The target is a MORN repeat variant from Inquilinus, possibly a single domain of the protein.

Target sequence: MNQRFDDNPCETIYAEDATRIMEQRWYRRFSDGEAGYVLHRDGAPARVEYHENGAVRREDWFQAGRYHQTGKPAVTVYHPDGSPKFEWWFLADEAHRDDGPAYIHYGRDGSRLERWYRHNHRHRTNGPAVVERDRDGAVVKAEWWLGGKEITAAAEAFLAETGTRWPFDARSEARFLEQALRRAA

The starting design is a 70-residue minibinder of two helices joined by a loop.

Starting sequence: MKEYRKLKKEFIKFRNEYEETYDKYLEYLLENDGSNPKTKKLYKKLSKLREKMDKAFKKMYKIEKKMKKQ

Predicted starting complex, target first:
């Protein structure tokens, strides 16, 4: 299908005073086989929102109307001072990241919430897929998930029996998958 | 012209509802897994809203092309 357009129009939404930009959006106006305006931009966010002080509040990356980015978050939200608030990683509207959590929340107190996803399912093979850390970096919650199934009890039994620490190396990961899946069955 | 403006209002209404629904969908995806029934229901709603947006846009596009041929 031909997906090219002659332009990549930007819609700008202004504050009530008509001078301050609140939001910008970039579109593909039309493509064969698609039935409407879709958010899209190569090499830059396709939707940007701003705080009242003019700082970036949110950046959204889209390809052909779907949240999408490789190697970086597809959604990043910022506090007014520019510090990150949270991020999501997406491939074509599916929460997904191979090399880290697909969702991170940065608590104002320095705490962190991390969640690993593979194609919209909570999933991690070398450590817990849900990790919460307090302001000192200490783990205060850990949940283990494979393909959308919570296996925390089986994973904790594996750790207790083997003395293994996470994140796992390849050998420990293979052993974990074999043993933890048998326990969760 | 009145038809075009009506379609544009309709498109914006569906776009706003789509975006609100997407925010709720992300909340459910965050607190649950993607196979959760409520998460799936929200995803299905997003698909329906996209279809409505596409219908409105196609009609707007045809009107725009007629206006530009002059």
């Amino acid at each position: 299908m031909n997906q090219r357009f002659d332009d990549n129009p930007c819609e700008t939404i202004y504050a009530e005073d008509a001078t301050r930009i609140m939001e910008q959006r970039w579109y593909r106006r039309f493509s064969d086989g698609e039935a409407g305006y879709v958010l899209h931009r190569d090499g830059a966010p396709a939707r940007v929102e701003y705080h009242e002080n003019g700082a970036v509040r949110r950046e959204d990356w889209f390809q052909a109307g779907r949240y999408h980015q490789t190697g970086k978050p597809a959604v990043t939200v910022y506090h007014p001072d520019g510090s990150p608030k949270f991020e999501w990683w997406f491939l074509a509207d599916e929460a997904h990241r191979d090399d880290g959590p697909a969702y991170i929340h940065y608590g104002r107190d320095g705490s962190r919430l991390e969640r690993w996803y593979r194609h919209n399912h909570r999933h991690r093979t070398n450590g817990p897929a849900v990790v919460e850390r307090d302001r000192d970096g200490a783990v205060v919650k850990a949940e283990w998930w494979l393909g959308g199934k919570e296996i925390t009890a089986a994973a904790e039994a594996f750790l207790a029996e083997t003395g293994t620490r996470w994140p796992f190396d390849a050998r420990s990961e293979a052993r974990f998958l074999e043993q933890a899946l048998r326990r969760a069955a | 012209m009145k038809e075009y403006r009506k379609l544009k209002k309709e498109f914006i209404k569906f776009r706003n509802e789509y975006e609100e629904t997407y925010d709720k969908y992300l909340e459910y995806l965050l607190e649950n897994d993607g196979s959760n029934p409520k998460t799936k229901k929200l995803y299905k709603k997003l698909s329906k809203l996209r279809e409505k947006m596409d219908k409105a846009f196609k009609k707007m596009y045809k009107i725009e092309k007629k206006m530009k041929k002059q």

All structures and binding effects described here are computed, not measured.

The binder's first helix lies across the target's strands. Its Glu19 pairs with target Arg25 and Arg47, and its Leu26, Leu29 and Leu30 cover an aromatic patch formed by Trp88, Phe90, Tyr103 and Tyr117. The binder's loop meets target residues 120 to 122, and its second helix reaches target Phe30, Tyr37 and Asp93. Each round mutates the reference, the best design so far, which changes only when a variant scores above it.

## Round 1: L29A and R50H

This pair of mutations scores far below the starting design, and the variant cannot be placed reliably on the target. In the reference, binder Leu29 rests against target Trp88, Tyr117 and Asn120, while binder Arg50 forms a salt bridge with Asp93 and a hydrogen bond to the Gly65 backbone. Alanine offers less nonpolar surface, and histidine is shorter than arginine and mostly neutral. Either change could be responsible.

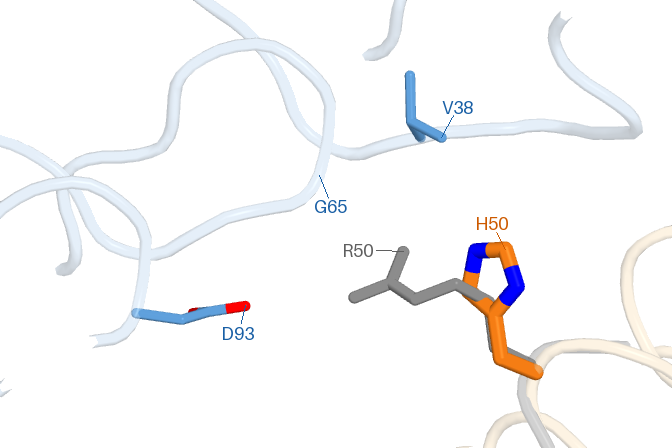
R50H laid onto the earlier pose near target Val38, Gly65 and Asp93, with the old side chain gray, the new one orange and target residues blue. Throughout, dashed lines are the polar contacts of just the one model drawn; the text counts only contacts that most of the models share.

## Round 2: Y22T

Y22T is predicted to be harmless, though no improvement. Binder Tyr22, in the first helix, touches target Tyr67 and hydrogen-bonds to Asp93; threonine keeps only the Tyr67 contact. Binder Tyr25 and Tyr43 make new contacts with Asp93, which may compensate. The reference keeps Tyr22.

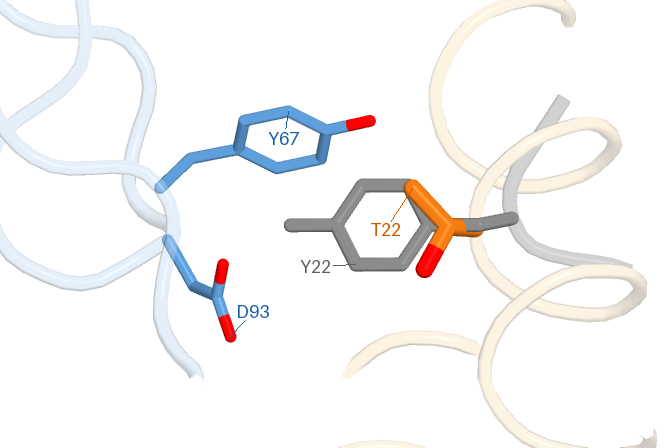
Y22T beside target Tyr67 and Asp93.

## Round 3: G34R

G34R is computed to be strongly unfavorable, leaving no dependable model of the complex. Gly34, in the binder's loop, makes a backbone-to-backbone hydrogen bond with target Asn120. Glycine allows close approach and unusual backbone angles, so a long arginine may crowd the target or distort the turn.

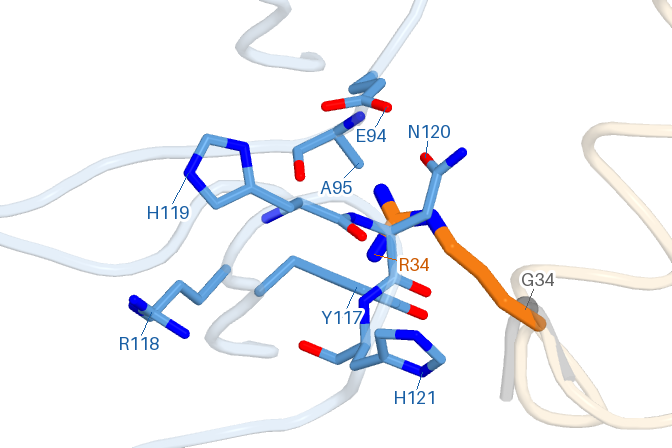
G34R laid onto the earlier pose near target Tyr117, Asn120 and His121.

## Round 4: L30A

L30A scores above the reference and replaces it. Near the end of the binder's first helix, Leu30 touches target Trp88, Tyr103 and Arg115. Alanine gives up the side-chain contact with Arg115 but retains both aromatic partners and the backbone hydrogen bonds to Arg115 and Arg122. Binder Asn32 gains a backbone hydrogen bond to Tyr117, and binder Asp33 reaches Trp145. The smaller side chain perhaps lets the helix end and loop settle more snugly.

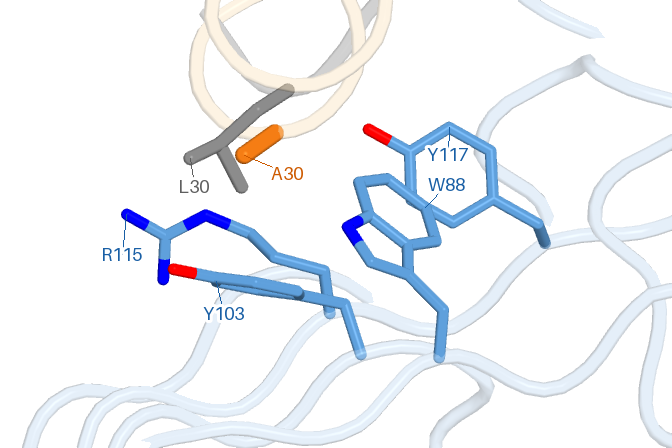
L30A among target Trp88, Tyr103, Arg115 and Tyr117.

## Round 5: D33Y

D33Y is predicted to be very harmful, and no trustworthy binding mode emerges. Asp33, in the binder's loop, hydrogen-bonds to target His121 and the Arg122 backbone, with Trp145 and Gly148 close by. A compact carboxylate suits this polar niche, whereas a bulky ring probably cannot reproduce its geometry.

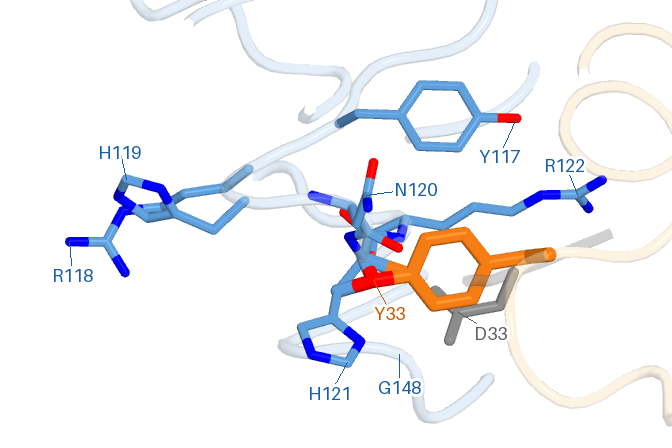
D33Y near target His121, Arg122 and Gly148.

## Round 6: S35N

S35N scores about level with the reference and is not kept. Binder Ser35 only grazes target His121 and Gly148, and asparagine does much the same while also brushing Gly147. This loop position seems peripheral enough to accept either small polar residue.

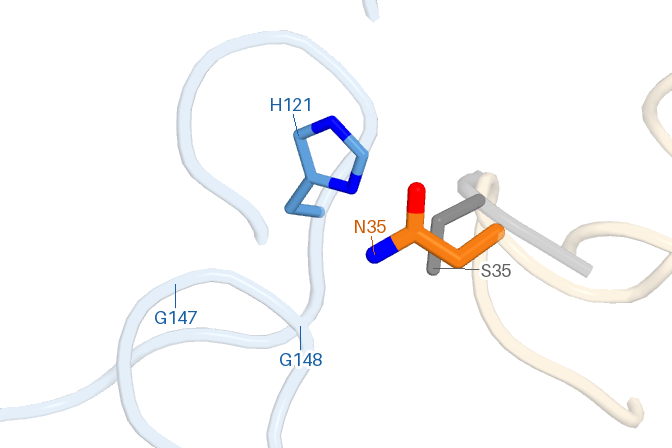
S35N beside target His121, Gly147 and Gly148.

## Round 7: L26M and R50F

Together, these mutations are computed to be favorable, and both enter the reference. Binder Met26 keeps leucine's contacts with target Trp88 and Phe90 and extends to Val75, as a longer, flexible nonpolar chain can. In the second helix, Phe50 exchanges arginine's salt bridge with Asp93 and hydrogen bond to Gly65 for a ring lying against target Gly65 and Arg66. Binder Lys8 and Phe11 also gain contact with Tyr37. The credit cannot be divided, but the salt bridge appears dispensable in this setting.

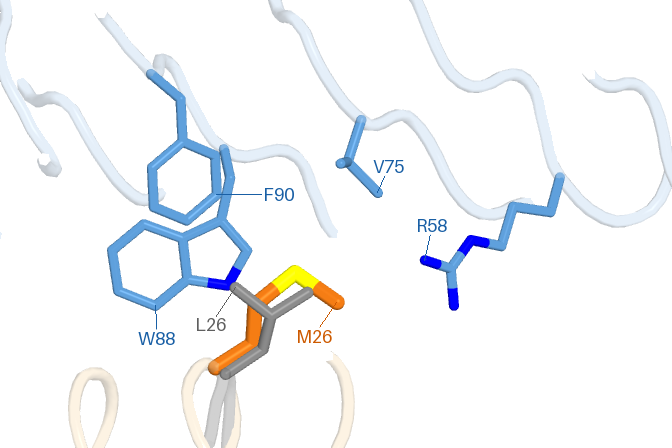
L26M among target Arg58, Val75, Trp88 and Phe90.

## Round 8: L29E

With L29E the design scores far below the reference, and its position on the target becomes uncertain. Binder Leu29 is surrounded by target Trp88, Phe90, Ala95, Tyr117 and Asn120. Burying a carboxylate in this largely nonpolar pocket is probably costly. Made alone, the mutation shows that the position is sensitive, and suggests that L29A could have contributed in round 1.

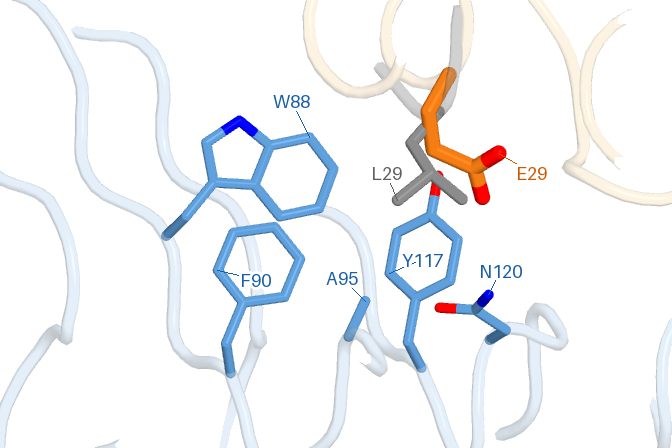
L29E laid onto the earlier pose among target Trp88, Phe90, Ala95, Tyr117 and Asn120.

## Round 9: M26W and L29V

The combination is predicted to be severely harmful and yields no credible complex. Binder Met26 and Leu29 share target Trp88 and Phe90. Tryptophan may be too large for methionine's place, while valine is shorter than leucine and less suited to a helix. Both are hydrophobic, so nonpolar character alone seems insufficient, although their effects cannot be separated.

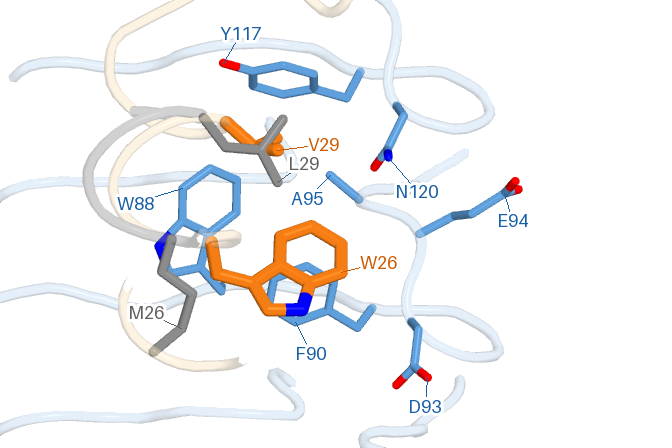
M26W and L29V laid onto the earlier pose near target Trp88, Phe90 and Tyr117.

## Round 10: F50Y

F50Y is computed to be neutral, so Phe50 stays. The binder's new tyrosine still lies against target Arg66, loses the Gly65 contact and hydrogen-bonds to the Ala64 backbone. Elsewhere, binder Tyr43 loses a hydrogen bond to Glu94. Either ring appears acceptable beside this target loop.

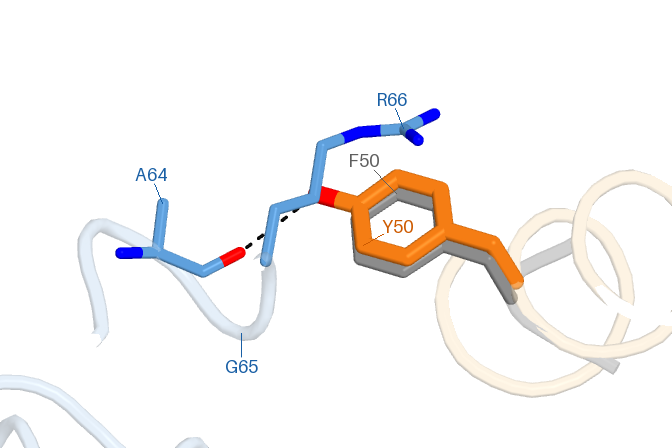
F50Y beside target Ala64, Gly65 and Arg66.

## Round 11: E19M

E19M scores below the reference. Glu19, in the binder's first helix, forms salt bridges with target Arg25 and Arg47. Methionine touches Leu39 and Arg47 but cannot balance their site's positive charge, and binder Lys8 also loses its hold on Tyr37. Nonpolar contact seems a poor substitute for charge pairing here.

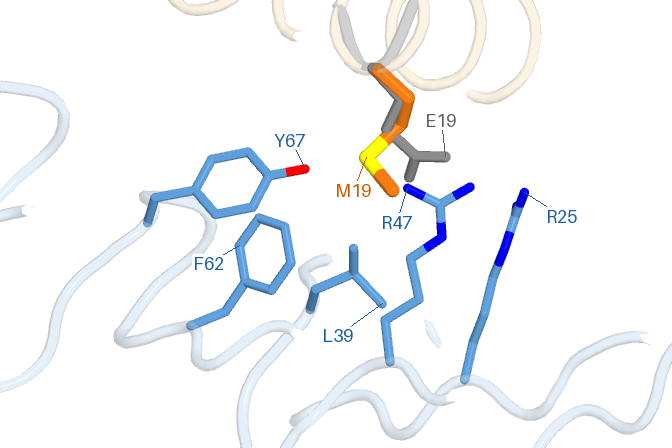
E19M near target Arg25, Leu39 and Arg47.

## Round 12: E19T and L29P

These mutations are computed to be highly unfavorable, with no reliable placement of the binder. Threonine removes the charge that binder Glu19 presents to target Arg25 and Arg47. Proline tends to disrupt a helix, here just where binder Leu29 fills its pocket and hydrogen-bonds through its backbone to target Tyr117. Both positions have proved sensitive alone, so both may contribute.

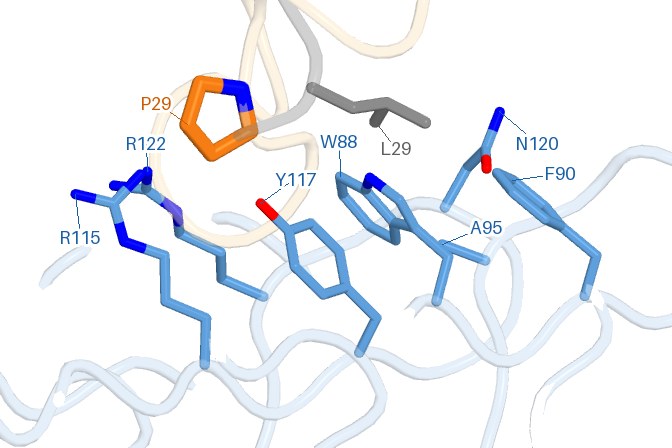
L29P laid onto the earlier pose near target Trp88, Phe90, Tyr117 and Asn120.

## Round 13: F11K

F11K is predicted to be harmless but brings no gain, and is not carried forward. Phe11, early in the binder's first helix, rests against target Tyr37 and Val38; lysine instead hydrogen-bonds to the Tyr37 backbone. Binder Lys8 leaves Tyr37 for a salt bridge with Glu34. This edge of the interface apparently accommodates alternative sets of contacts.

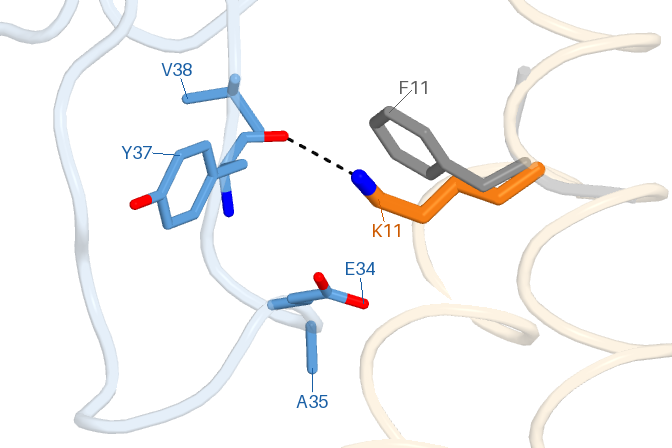
F11K near target Glu34, Ala35, Tyr37 and Val38.

## Round 14: Y25W

Y25W is predicted to be helpful and joins the reference. Binder Tyr25, in the first helix, touches target Phe90 and hydrogen-bonds to Asn120 and the Asp93 backbone. Tryptophan gives up those bonds and lays its broader ring against Phe90 and Asp93. The binder also shifts, its Arg15 gaining a salt bridge with target Glu11 and contacts with Arg25 and Tyr37. The benefit may come from the larger ring, the new seating or both.

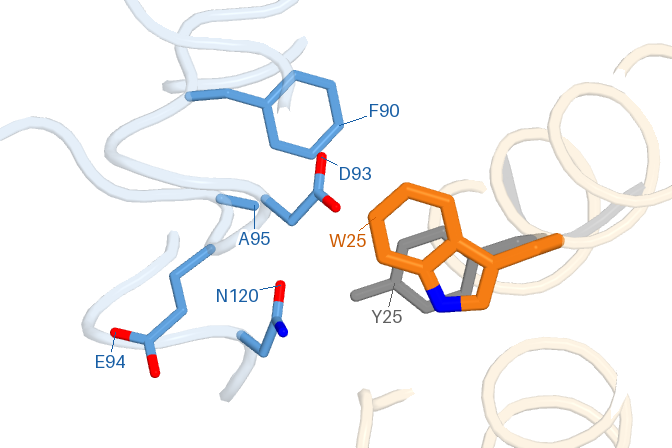
Y25W beside target Phe90, Asp93 and Asn120.

## Round 15: D23L and Y61N

This variant scores far below the reference. In the binder's first helix, Leu23 merely skims target Arg58, with which Asp23 forms a salt bridge. In the second, Asn61 hardly reaches target Ala35, against which Tyr61 rests. Binder Trp25 also loses contact with Asp93, and binder Arg15 no longer lies against Arg25 and Tyr37. Lost charge pairing and lost aromatic surface are both plausible causes.

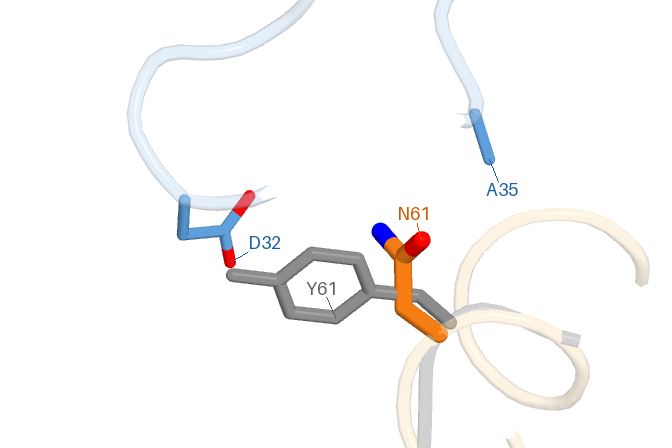
Y61N near target Asp32 and Ala35, with the old binder laid onto the new pose.

## Round 16: D54V

D54V is computed to be unfavorable. Asp54, in the binder's second helix, only lightly contacts target Ala35, Gly36 and Tyr37, whereas valine sits against Phe30. That local change does not explain the result. Binder Arg15, however, loses its salt bridge with Glu11 and its close fit against Arg25 and Tyr37, suggesting that the cost arises from a change in seating.

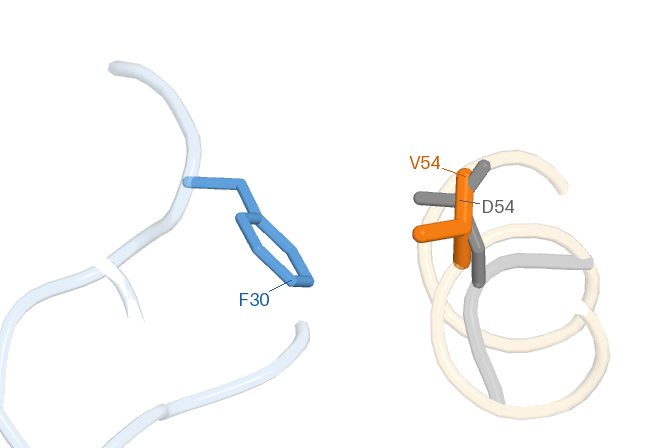
D54V near target Phe30, with the old binder laid onto the new pose.

## What the target asks of a binder

The best design is that of round 14, carrying Y25W, L26M, L30A and R50F. It scores far above the starting design, and its interface is predicted with confidence.

Final sequence: MKEYRKLKKEFIKFRNEYEETYDKWMEYLAENDGSNPKTKKLYKKLSKLFEKMDKAFKKMYKIEKKMKKQ

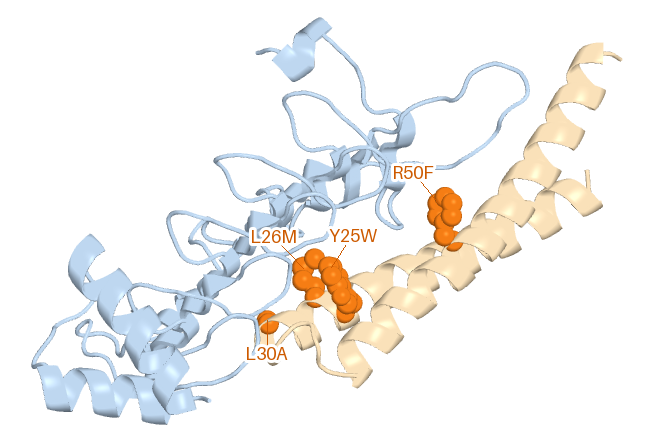
The final complex, with the target pale blue, the binder pale orange and side chains that differ from the start as orange spheres.

The predictions favor a well-fitted nonpolar face over target Trp88, Phe90, Tyr103 and Tyr117: a broad ring at binder position 25, leucine at 29 and a small alanine at 30. Methionine at 26 and phenylalanine at 50 are favored as a pair, with tyrosine serving equally well at 50.

Around this core, they favor an acid at binder position 19 facing target Arg25 and Arg47, and a loop that retains Asp33 and Gly34 against target residues 120 to 122. Keeping binder Asp23 opposite target Arg58 and binder Tyr61 against target Ala35 is also supported, though only jointly. Binder positions 11, 22 and 35 tolerate the substitutions tried.

The predictions argue against a charge at binder position 29, bulky residues at 33 or 34, loss of the acid at 19, and valine in place of Asp54. Every variant that replaces Leu29 scores far below its reference, although only glutamate is tested alone.